The target is a helix-turn-helix domain protein from an unclassified Pelotomaculum: MPERAILKKHREKLGLTQQQVADIASINIRQYQRFESGERRISGTSFRIGAAIADILELDVHELVYNHTVEAYLKEKKEMERLKNQSEEE

The starting binder is a nanobody, numbered sequentially along its chain rather than by an antibody scheme: QVQLVESGGGLVRPGGSLRLSCAASGSIASAFYMGWYRQAPGKQRELVARIFSNDITNYADSVKGRFTISRDNAKNAVYLQMNSLKPEDTAVYYCNALYFDEDYSRYWGQGTQVTVSS

Structure prediction before any mutation:
Amino acid sequence: MPERAILKKHREKLGLTQQQVADIASINIRQYQRFESGERRISGTSFRIGAAIADILELDVHELVYNHTVEAYLKEKKEMERLKNQSEEE
Amino acid sequence: QVQLVESGGGLVRPGGSLRLSCAASGSIASAFYMGWYRQAPGKQRELVARIFSNDITNYADSVKGRFTISRDNAKNAVYLQMNSLKPEDTAVYYCNALYFDEDYSRYWGQGTQVTVSS
Repeated sequence: MPERAILKKHREKLGLTQQQVADIASINIRQYQRFESGERRISGTSFRIGAAIADILELDVHELVYNHTVEAYLKEKKEMERLKNQSEEE
Repeated sequence: QVQLVESGGGLVRPGGSLRLSCAASGSIASAFYMGWYRQAPGKQRELVARIFSNDITNYADSVKGRFTISRDNAKNAVYLQMNSLKPEDTAVYYCNALYFDEDYSRYWGQGTQVTVSS
């Protein structure tokens, strides 16, 4: 599940609007919406803002930013290599 | 260091009300949030209610419309008004505070028992 979907799923489970999360995190709603659209990653913002969003949404910052991101990268890399090998066999 | 002390728990009949209090030894105005969690025997601790520094609140679905979290920064206290209590609300209720200071400090109270029974 991509980061943007994880953020949205947890926010909706907690009954919070995007505006409410932005207000709590002390950021502009447009800044928050970029995380839920996937235009920006939590890892690409200040640690304070990333940690605040994770705590608001009751997410583990380490799993959201580090382990989940690394796991997704490794899965994507393996899939790209598999598709490349299939293409070269023809 | 912040100490949190809960009070106001007890035995109440179904449909009754209780008001939990959480007294903090430090300022709660600077807390990122204050909250109430609960744990019934054999179950995982679950969120009940939170209040953020800007007074935005959120609640577990099971308590929406029945419970209200509030705070009084002058008294360094957070409250949970619990109405229309049900047997499934029986649990130990814990006060929690999170601070975004340099230590990223999180504190828990010792808990107060709430029992809803005939």

The site is largely helical. On the target, L16, I24, A51, A52 and I56 offer a nonpolar surface, with the acidic D55 and E58 alongside. All the structures and binding outcomes here come from computation, and none has been measured.

At the start, the binder's F32 in CDR1 covers target I24, A52 and I56. In CDR2, binder F52 lies against target I24 and I56, binder I56 against target Q20 and I24, and binder N58 against target L16. The binder's R50 pairs with target E58, which also meets the framework residues Y37 and L47. From CDR3, L98, F100 and R106 gather around target D55. Both chains have a D55 and an I56, so it matters which chain is meant. Each mutant is made from, and compared with, the best design so far, which I call the parent.

With S105A, in CDR3, the binder's affinity probably rises far above the parent's. Neither the serine nor the alanine keeps a steady contact with the target. The one gain is elsewhere, where binder Y37 now rests against target E58 as well as hydrogen bonding to it. That seems little for so large an effect, and the contacts do not really explain it, though alanine may favor a useful shape of the loop. This mutant becomes the parent.

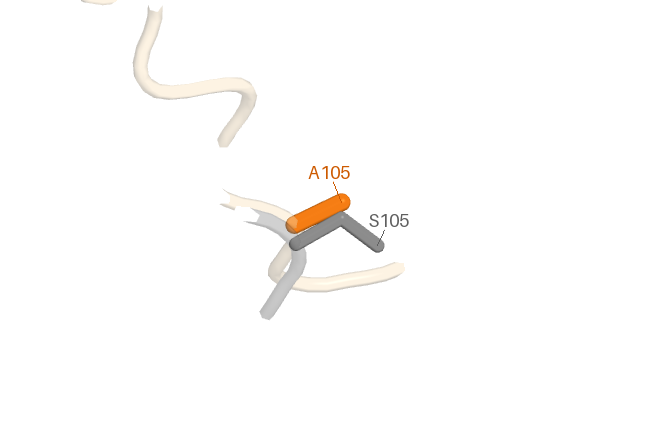
S105A, with no target residue near enough to draw; in the close-ups the old side chain is gray, the new one orange and any target residues blue. These views use one predicted model apiece and draw its polar contacts as dashes; only those that persist from model to model count as bonds in the text.

The R50K mutant, in CDR2, is predicted to underperform the parent by a wide margin. The arginine forms a salt bridge with target E58, lies along that side chain, and hydrogen bonds to the backbone of target D55 and I56. With lysine, the binder cannot be placed reliably on the target, so there are no new contacts to read. Lysine keeps the charge, but its single amino group presumably cannot serve an acid and neighboring carbonyls at once, as the broad guanidinium can. R50 stays.

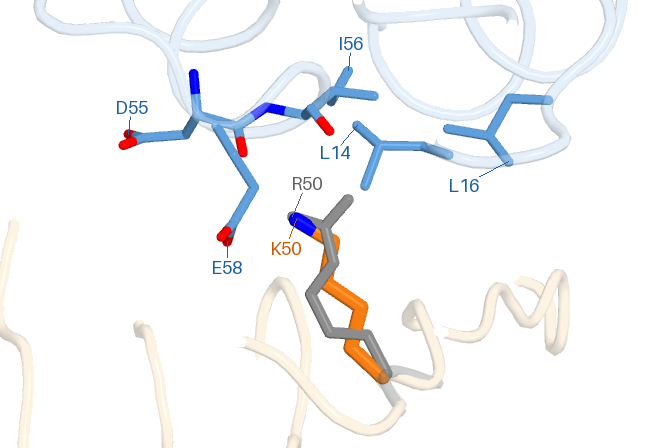
R50K laid onto the parent's pose, with target L14, L16, D55, I56 and E58.

Swapping in T57I, also in CDR2, is expected to leave a weaker binder. The threonine only grazes target L16, and the isoleucine has no lasting contact at all. So small a loss hardly accounts for the result. Both side chains are beta-branched, so perhaps the hydroxyl helps the binder's own structure, or the larger nonpolar group is poorly accommodated. The threonine is kept.

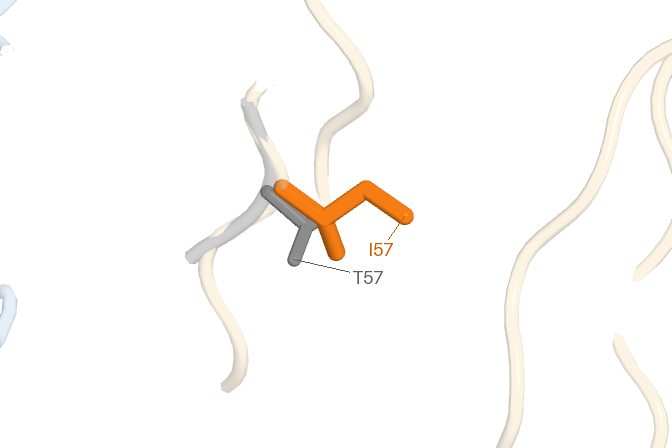
T57I, with no target residue close enough to be drawn.

The binder carrying Y104M, in CDR3, falls below the parent in predicted binding. In the parent, Y104 leans against target D55 and hydrogen bonds to it. Methionine has no donor to offer a carboxylate and makes no steady contact, and binder L47 also loses touch with target E58. The likely reading is that this position earns its place by engaging the aspartate, which a greasy chain does poorly. The parent stands.

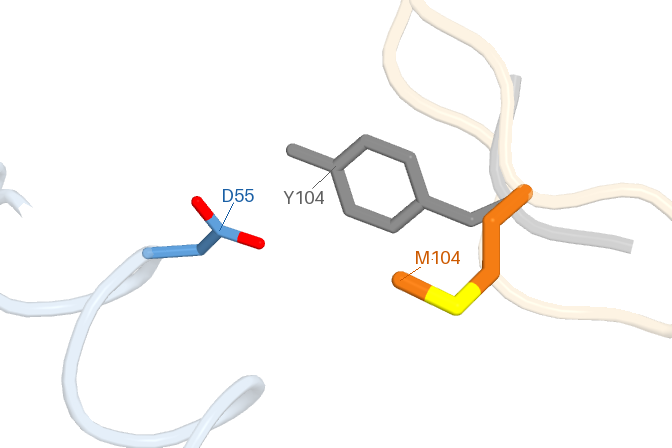
Y104M beside target D55.

With R50N, affinity probably sinks far below the parent's. As with lysine, no trustworthy pose emerges. Asparagine can donate hydrogen bonds, but it is short and neutral, and is unlikely to span the distance to target E58 and the backbone of target D55 and I56. Taking both replacements together, I infer that neither charge nor polarity alone is enough, and that the site needs arginine's combination of reach, charge and donors. R50 is retained.

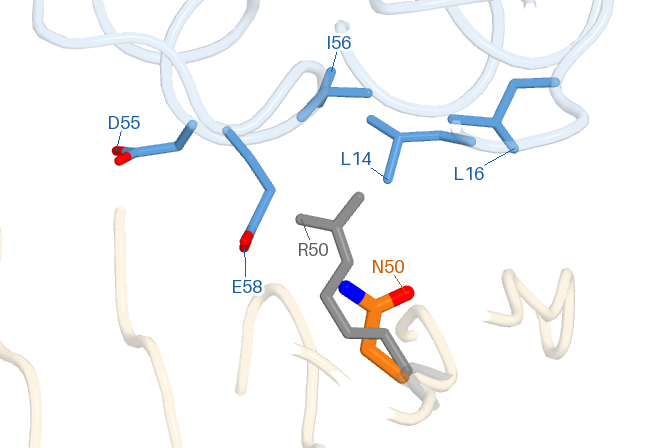
R50N superposed on the parent's pose, with target L14, L16, D55, I56 and E58.

The S53Y mutant, in CDR2, outperforms the parent in the prediction. The serine has no steady partner on the target. The tyrosine lies against target I24 and hydrogen bonds to the backbone of D23 and I24, as well as to S26. This is where a target helix gives way to a loop, and such places often leave carbonyls exposed. A ring that covers nonpolar surface while delivering a hydroxyl suits that setting, and apparently outweighs binder F32 losing its contact with target A52. This is the new parent.

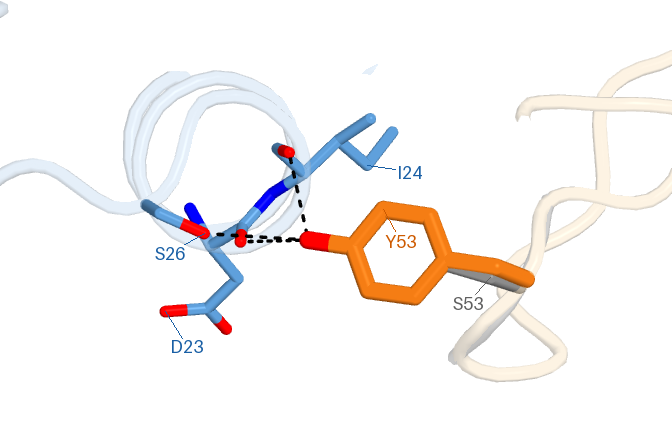
S53Y with target D23, I24 and S26.

Putting L98I into CDR3 should give a weaker binder. The leucine sits snugly against target D55, whereas the isoleucine only brushes it. Binder F32 regains target A52, but that does not make up the difference. The two side chains have the same volume, so shape is the probable cause: isoleucine branches near the backbone and has less bulk at the tip, where the aspartate is. L98 stays.

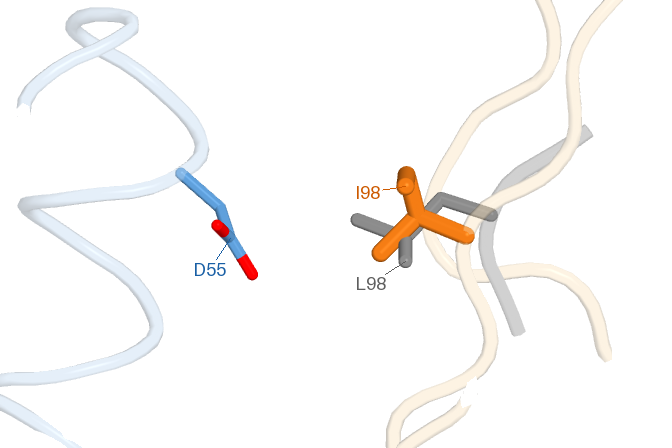
L98I next to target D55.

The binder with F100Q, in CDR3, is predicted to roughly match the parent. The phenylalanine covers target A51 and A52, and the glutamine gives that up for a hydrogen bond to target D55. Around that same aspartate, binder Y104 loses its close packing and binder R106 its salt bridge. It looks like an even trade, and it suggests that a ring is not essential here. The parent is unchanged.

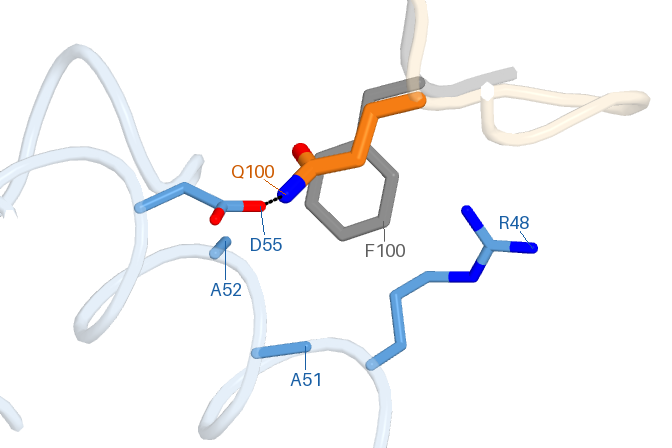
F100Q among target R48, A51, A52 and D55.

With F32I, in CDR1, affinity probably drops far below the parent's. The phenylalanine rests on target I24 and I56, in the middle of the nonpolar surface. With isoleucine the complex has no dependable pose, so I cannot say which contacts give way. Isoleucine is thoroughly hydrophobic too, which suggests that the length and flat face of the ring are what fill this space. F32 is kept.

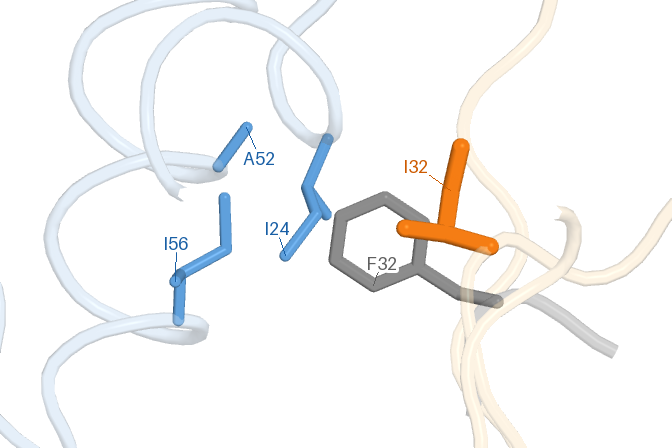
F32I with target I24, A52 and I56.

The F100Y mutant performs about like the parent in the calculation. The tyrosine keeps phenylalanine's contact with target A52, lets go of A51, and both presses against target D55 and hydrogen bonds to it. As with glutamine, a new bond to the aspartate brings no clear gain. Possibly the cost of stripping water from the polar groups cancels the benefit. The parent keeps its phenylalanine.

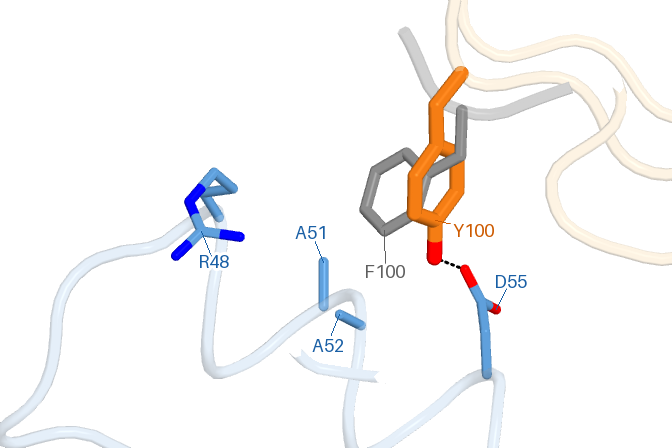
F100Y among target R48, A51, A52 and D55.

Swapping in N58M, in CDR2, is expected to leave a much weaker binder. In the parent, the asparagine touches target L16 and hydrogen bonds to the backbone of target L14. Methionine makes nonpolar contact with both leucines but cannot supply that bond, and binder Y37 no longer rests against target E58. Two leucines might seem to invite a hydrophobic partner, yet the backbone bond appears to be worth far more, perhaps because it fixes the position of this edge of the interface. N58 stays.

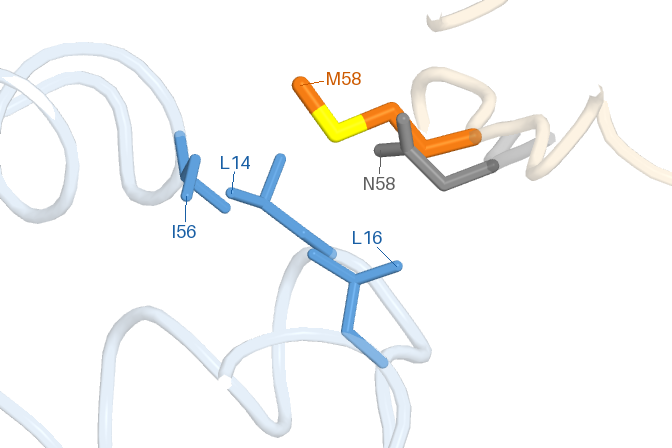
N58M with target L14, L16 and I56.

The binder carrying Y104K underperforms the parent in modelled binding. One might expect lysine to pair with target D55, but it settles on no target residue, and the tyrosine's hydrogen bond and packing are gone. Binder L47 also loses target E58 and binder R106 its salt bridge to target D55, while F32 regains target A52. As with methionine, the loss goes with a failure to engage the aspartate, and a positive charge evidently does not guarantee engagement. The tyrosine remains.

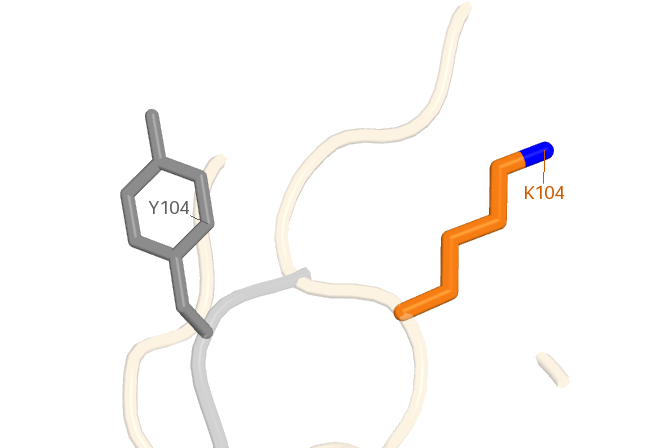
Y104K, with the old binder laid onto the new pose and no target residue near enough to draw.

With I56L and Y59R together, both in the binder's CDR2, affinity probably slips below the parent's. Leucine meets target Q20 and I24 just as the isoleucine does, and arginine skims target L14 just as the tyrosine does. The contacts therefore offer no explanation, and since neither replacement is tested alone, neither can be singled out. Both are dropped.

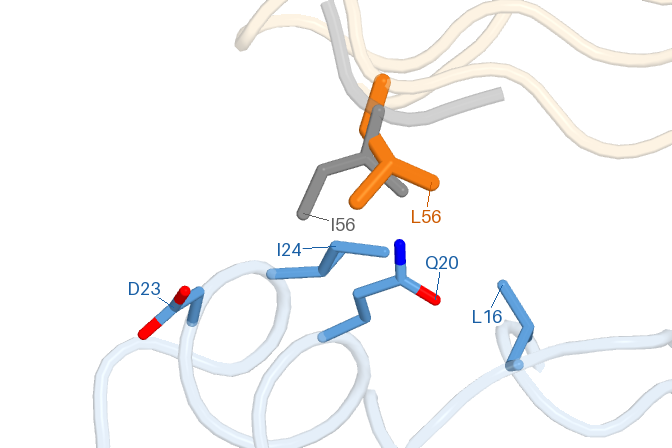
The binder's I56L with target L16, Q20, D23 and I24.

The D101Q mutant, in CDR3, is predicted to perform much like the parent. The aspartate makes only glancing contact with target R48, and the glutamine makes no steady contact. Removing the negative charge has no clear cost, which suggests that this position lies at the rim and contributes little. The parent carries on as it is.

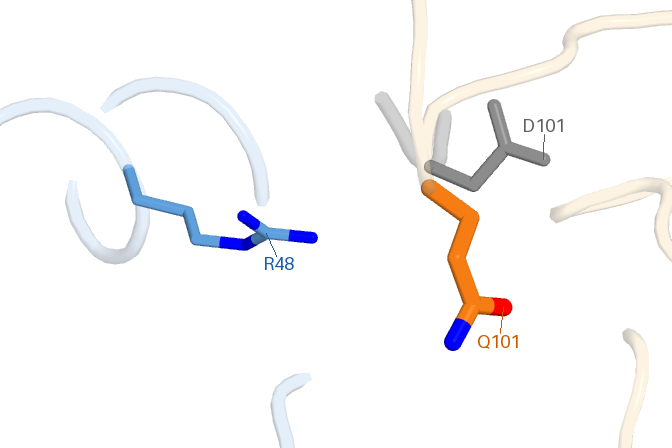
D101Q near target R48.

Swapping in D101E should leave an about equally good binder. The extra methylene lets the glutamate form a salt bridge with target R48, where the aspartate hardly reaches. Ion pairs at an exposed edge compete with water and restrain flexible side chains, which may be why this one adds nothing evident. With glutamine level as well, the position seems fairly indifferent. D101 stays.

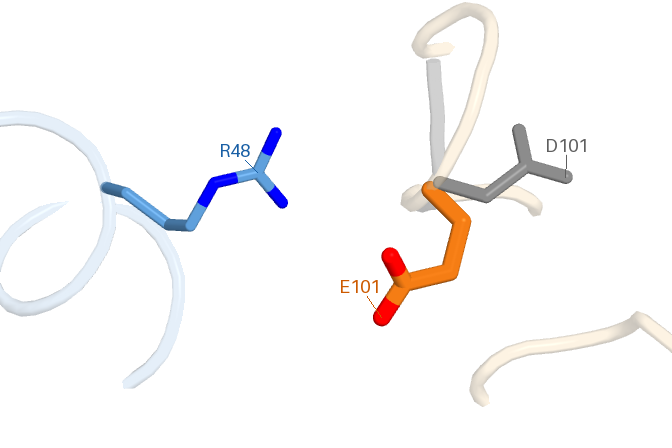
D101E near target R48.

The binder carrying both D55G in CDR2 and F100H in CDR3 outperforms the parent in predicted binding. The binder's position 55 has no steady target contact as either aspartate or glycine. Histidine at 100 trades target A51 for packing and a hydrogen bond with target D55, while keeping A52. Binder F32 regains target A52, and binder R106 loses its salt bridge.

It is tempting to credit the histidine, but tyrosine makes the same set of contacts without a gain. The smaller ring may fit better, or glycine may ease the CDR2 turn or help by removing a negative charge from a binder that faces an acidic site. The two effects cannot be separated, and the pair goes forward as the parent.

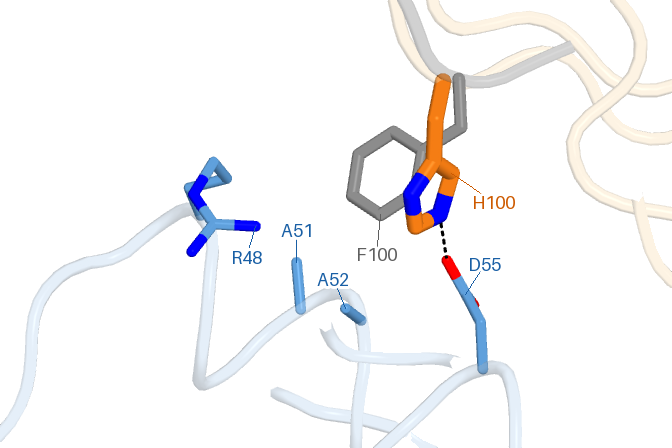
F100H among target R48, A51, A52 and D55.

With Y104R, affinity probably stays level with this parent's. The tyrosine's hydrogen bond and packing against target D55 give way to a salt bridge with the same residue. Arginine thus holds the aspartate where methionine and lysine do not, although those are tested in earlier parents. That fits the idea that a steady polar contact matters more here than the ring itself. With no clear gain, Y104 is kept.

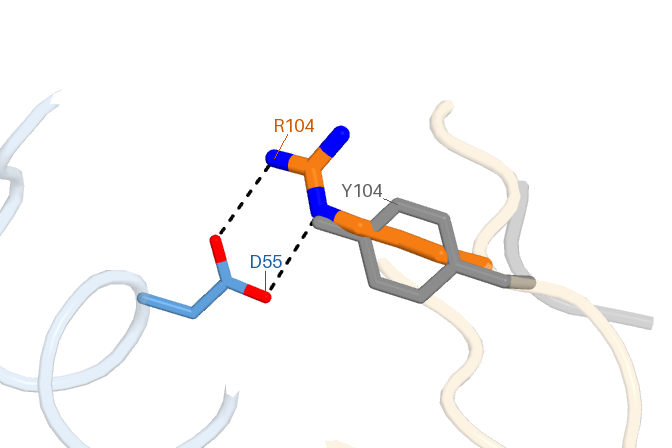
Y104R beside target D55.

The best design overall carries S53Y, D55G, F100H and S105A. It is predicted to bind far better than the starting nanobody, and its interface is modelled with confidence. Its sequence is: QVQLVESGGGLVRPGGSLRLSCAASGSIASAFYMGWYRQAPGKQRELVARIFYNGITNYADSVKGRFTISRDNAKNAVYLQMNSLKPEDTAVYYCNALYHDEDYARYWGQGTQVTVSS

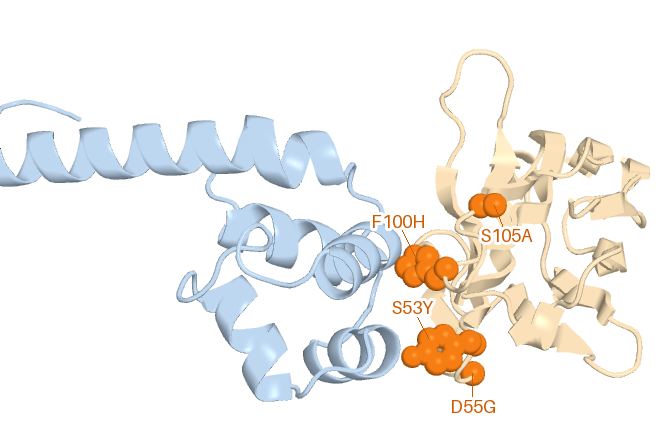
The final complex, with the target pale blue, the binder pale orange and the side chains that differ from the start as orange spheres.

What the predictions favor against this target is aromatic cover for its nonpolar surface, ringed by well-placed hydrogen bond donors. The binder positions most sensitive to replacement are 32, 50 and 58. They call for phenylalanine over target I24 and I56, arginine joining target E58 to the nearby backbone, and asparagine bonding to the backbone of target L14. Tyrosine at 53 extends the interface to the end of the helix bearing target I24. Around target D55, the predictions prefer leucine at 98 and a side chain at 104 that actually holds the acid, either tyrosine or arginine. Position 100 accepts a ring or an amide, with histidine favored in the company of glycine at binder 55. Alanine at 105 is strongly favored, for reasons the contacts leave open.

The predictions argue against lysine or asparagine at 50, isoleucine at 32, 57 or 98, methionine at 58, methionine or lysine at 104, and I56L combined with Y59R. Several of these look conservative, but matching charge or hydrophobicity seems not to be enough where shape and donor geometry make the contact. A salt bridge to target R48 at the rim brings no predicted benefit.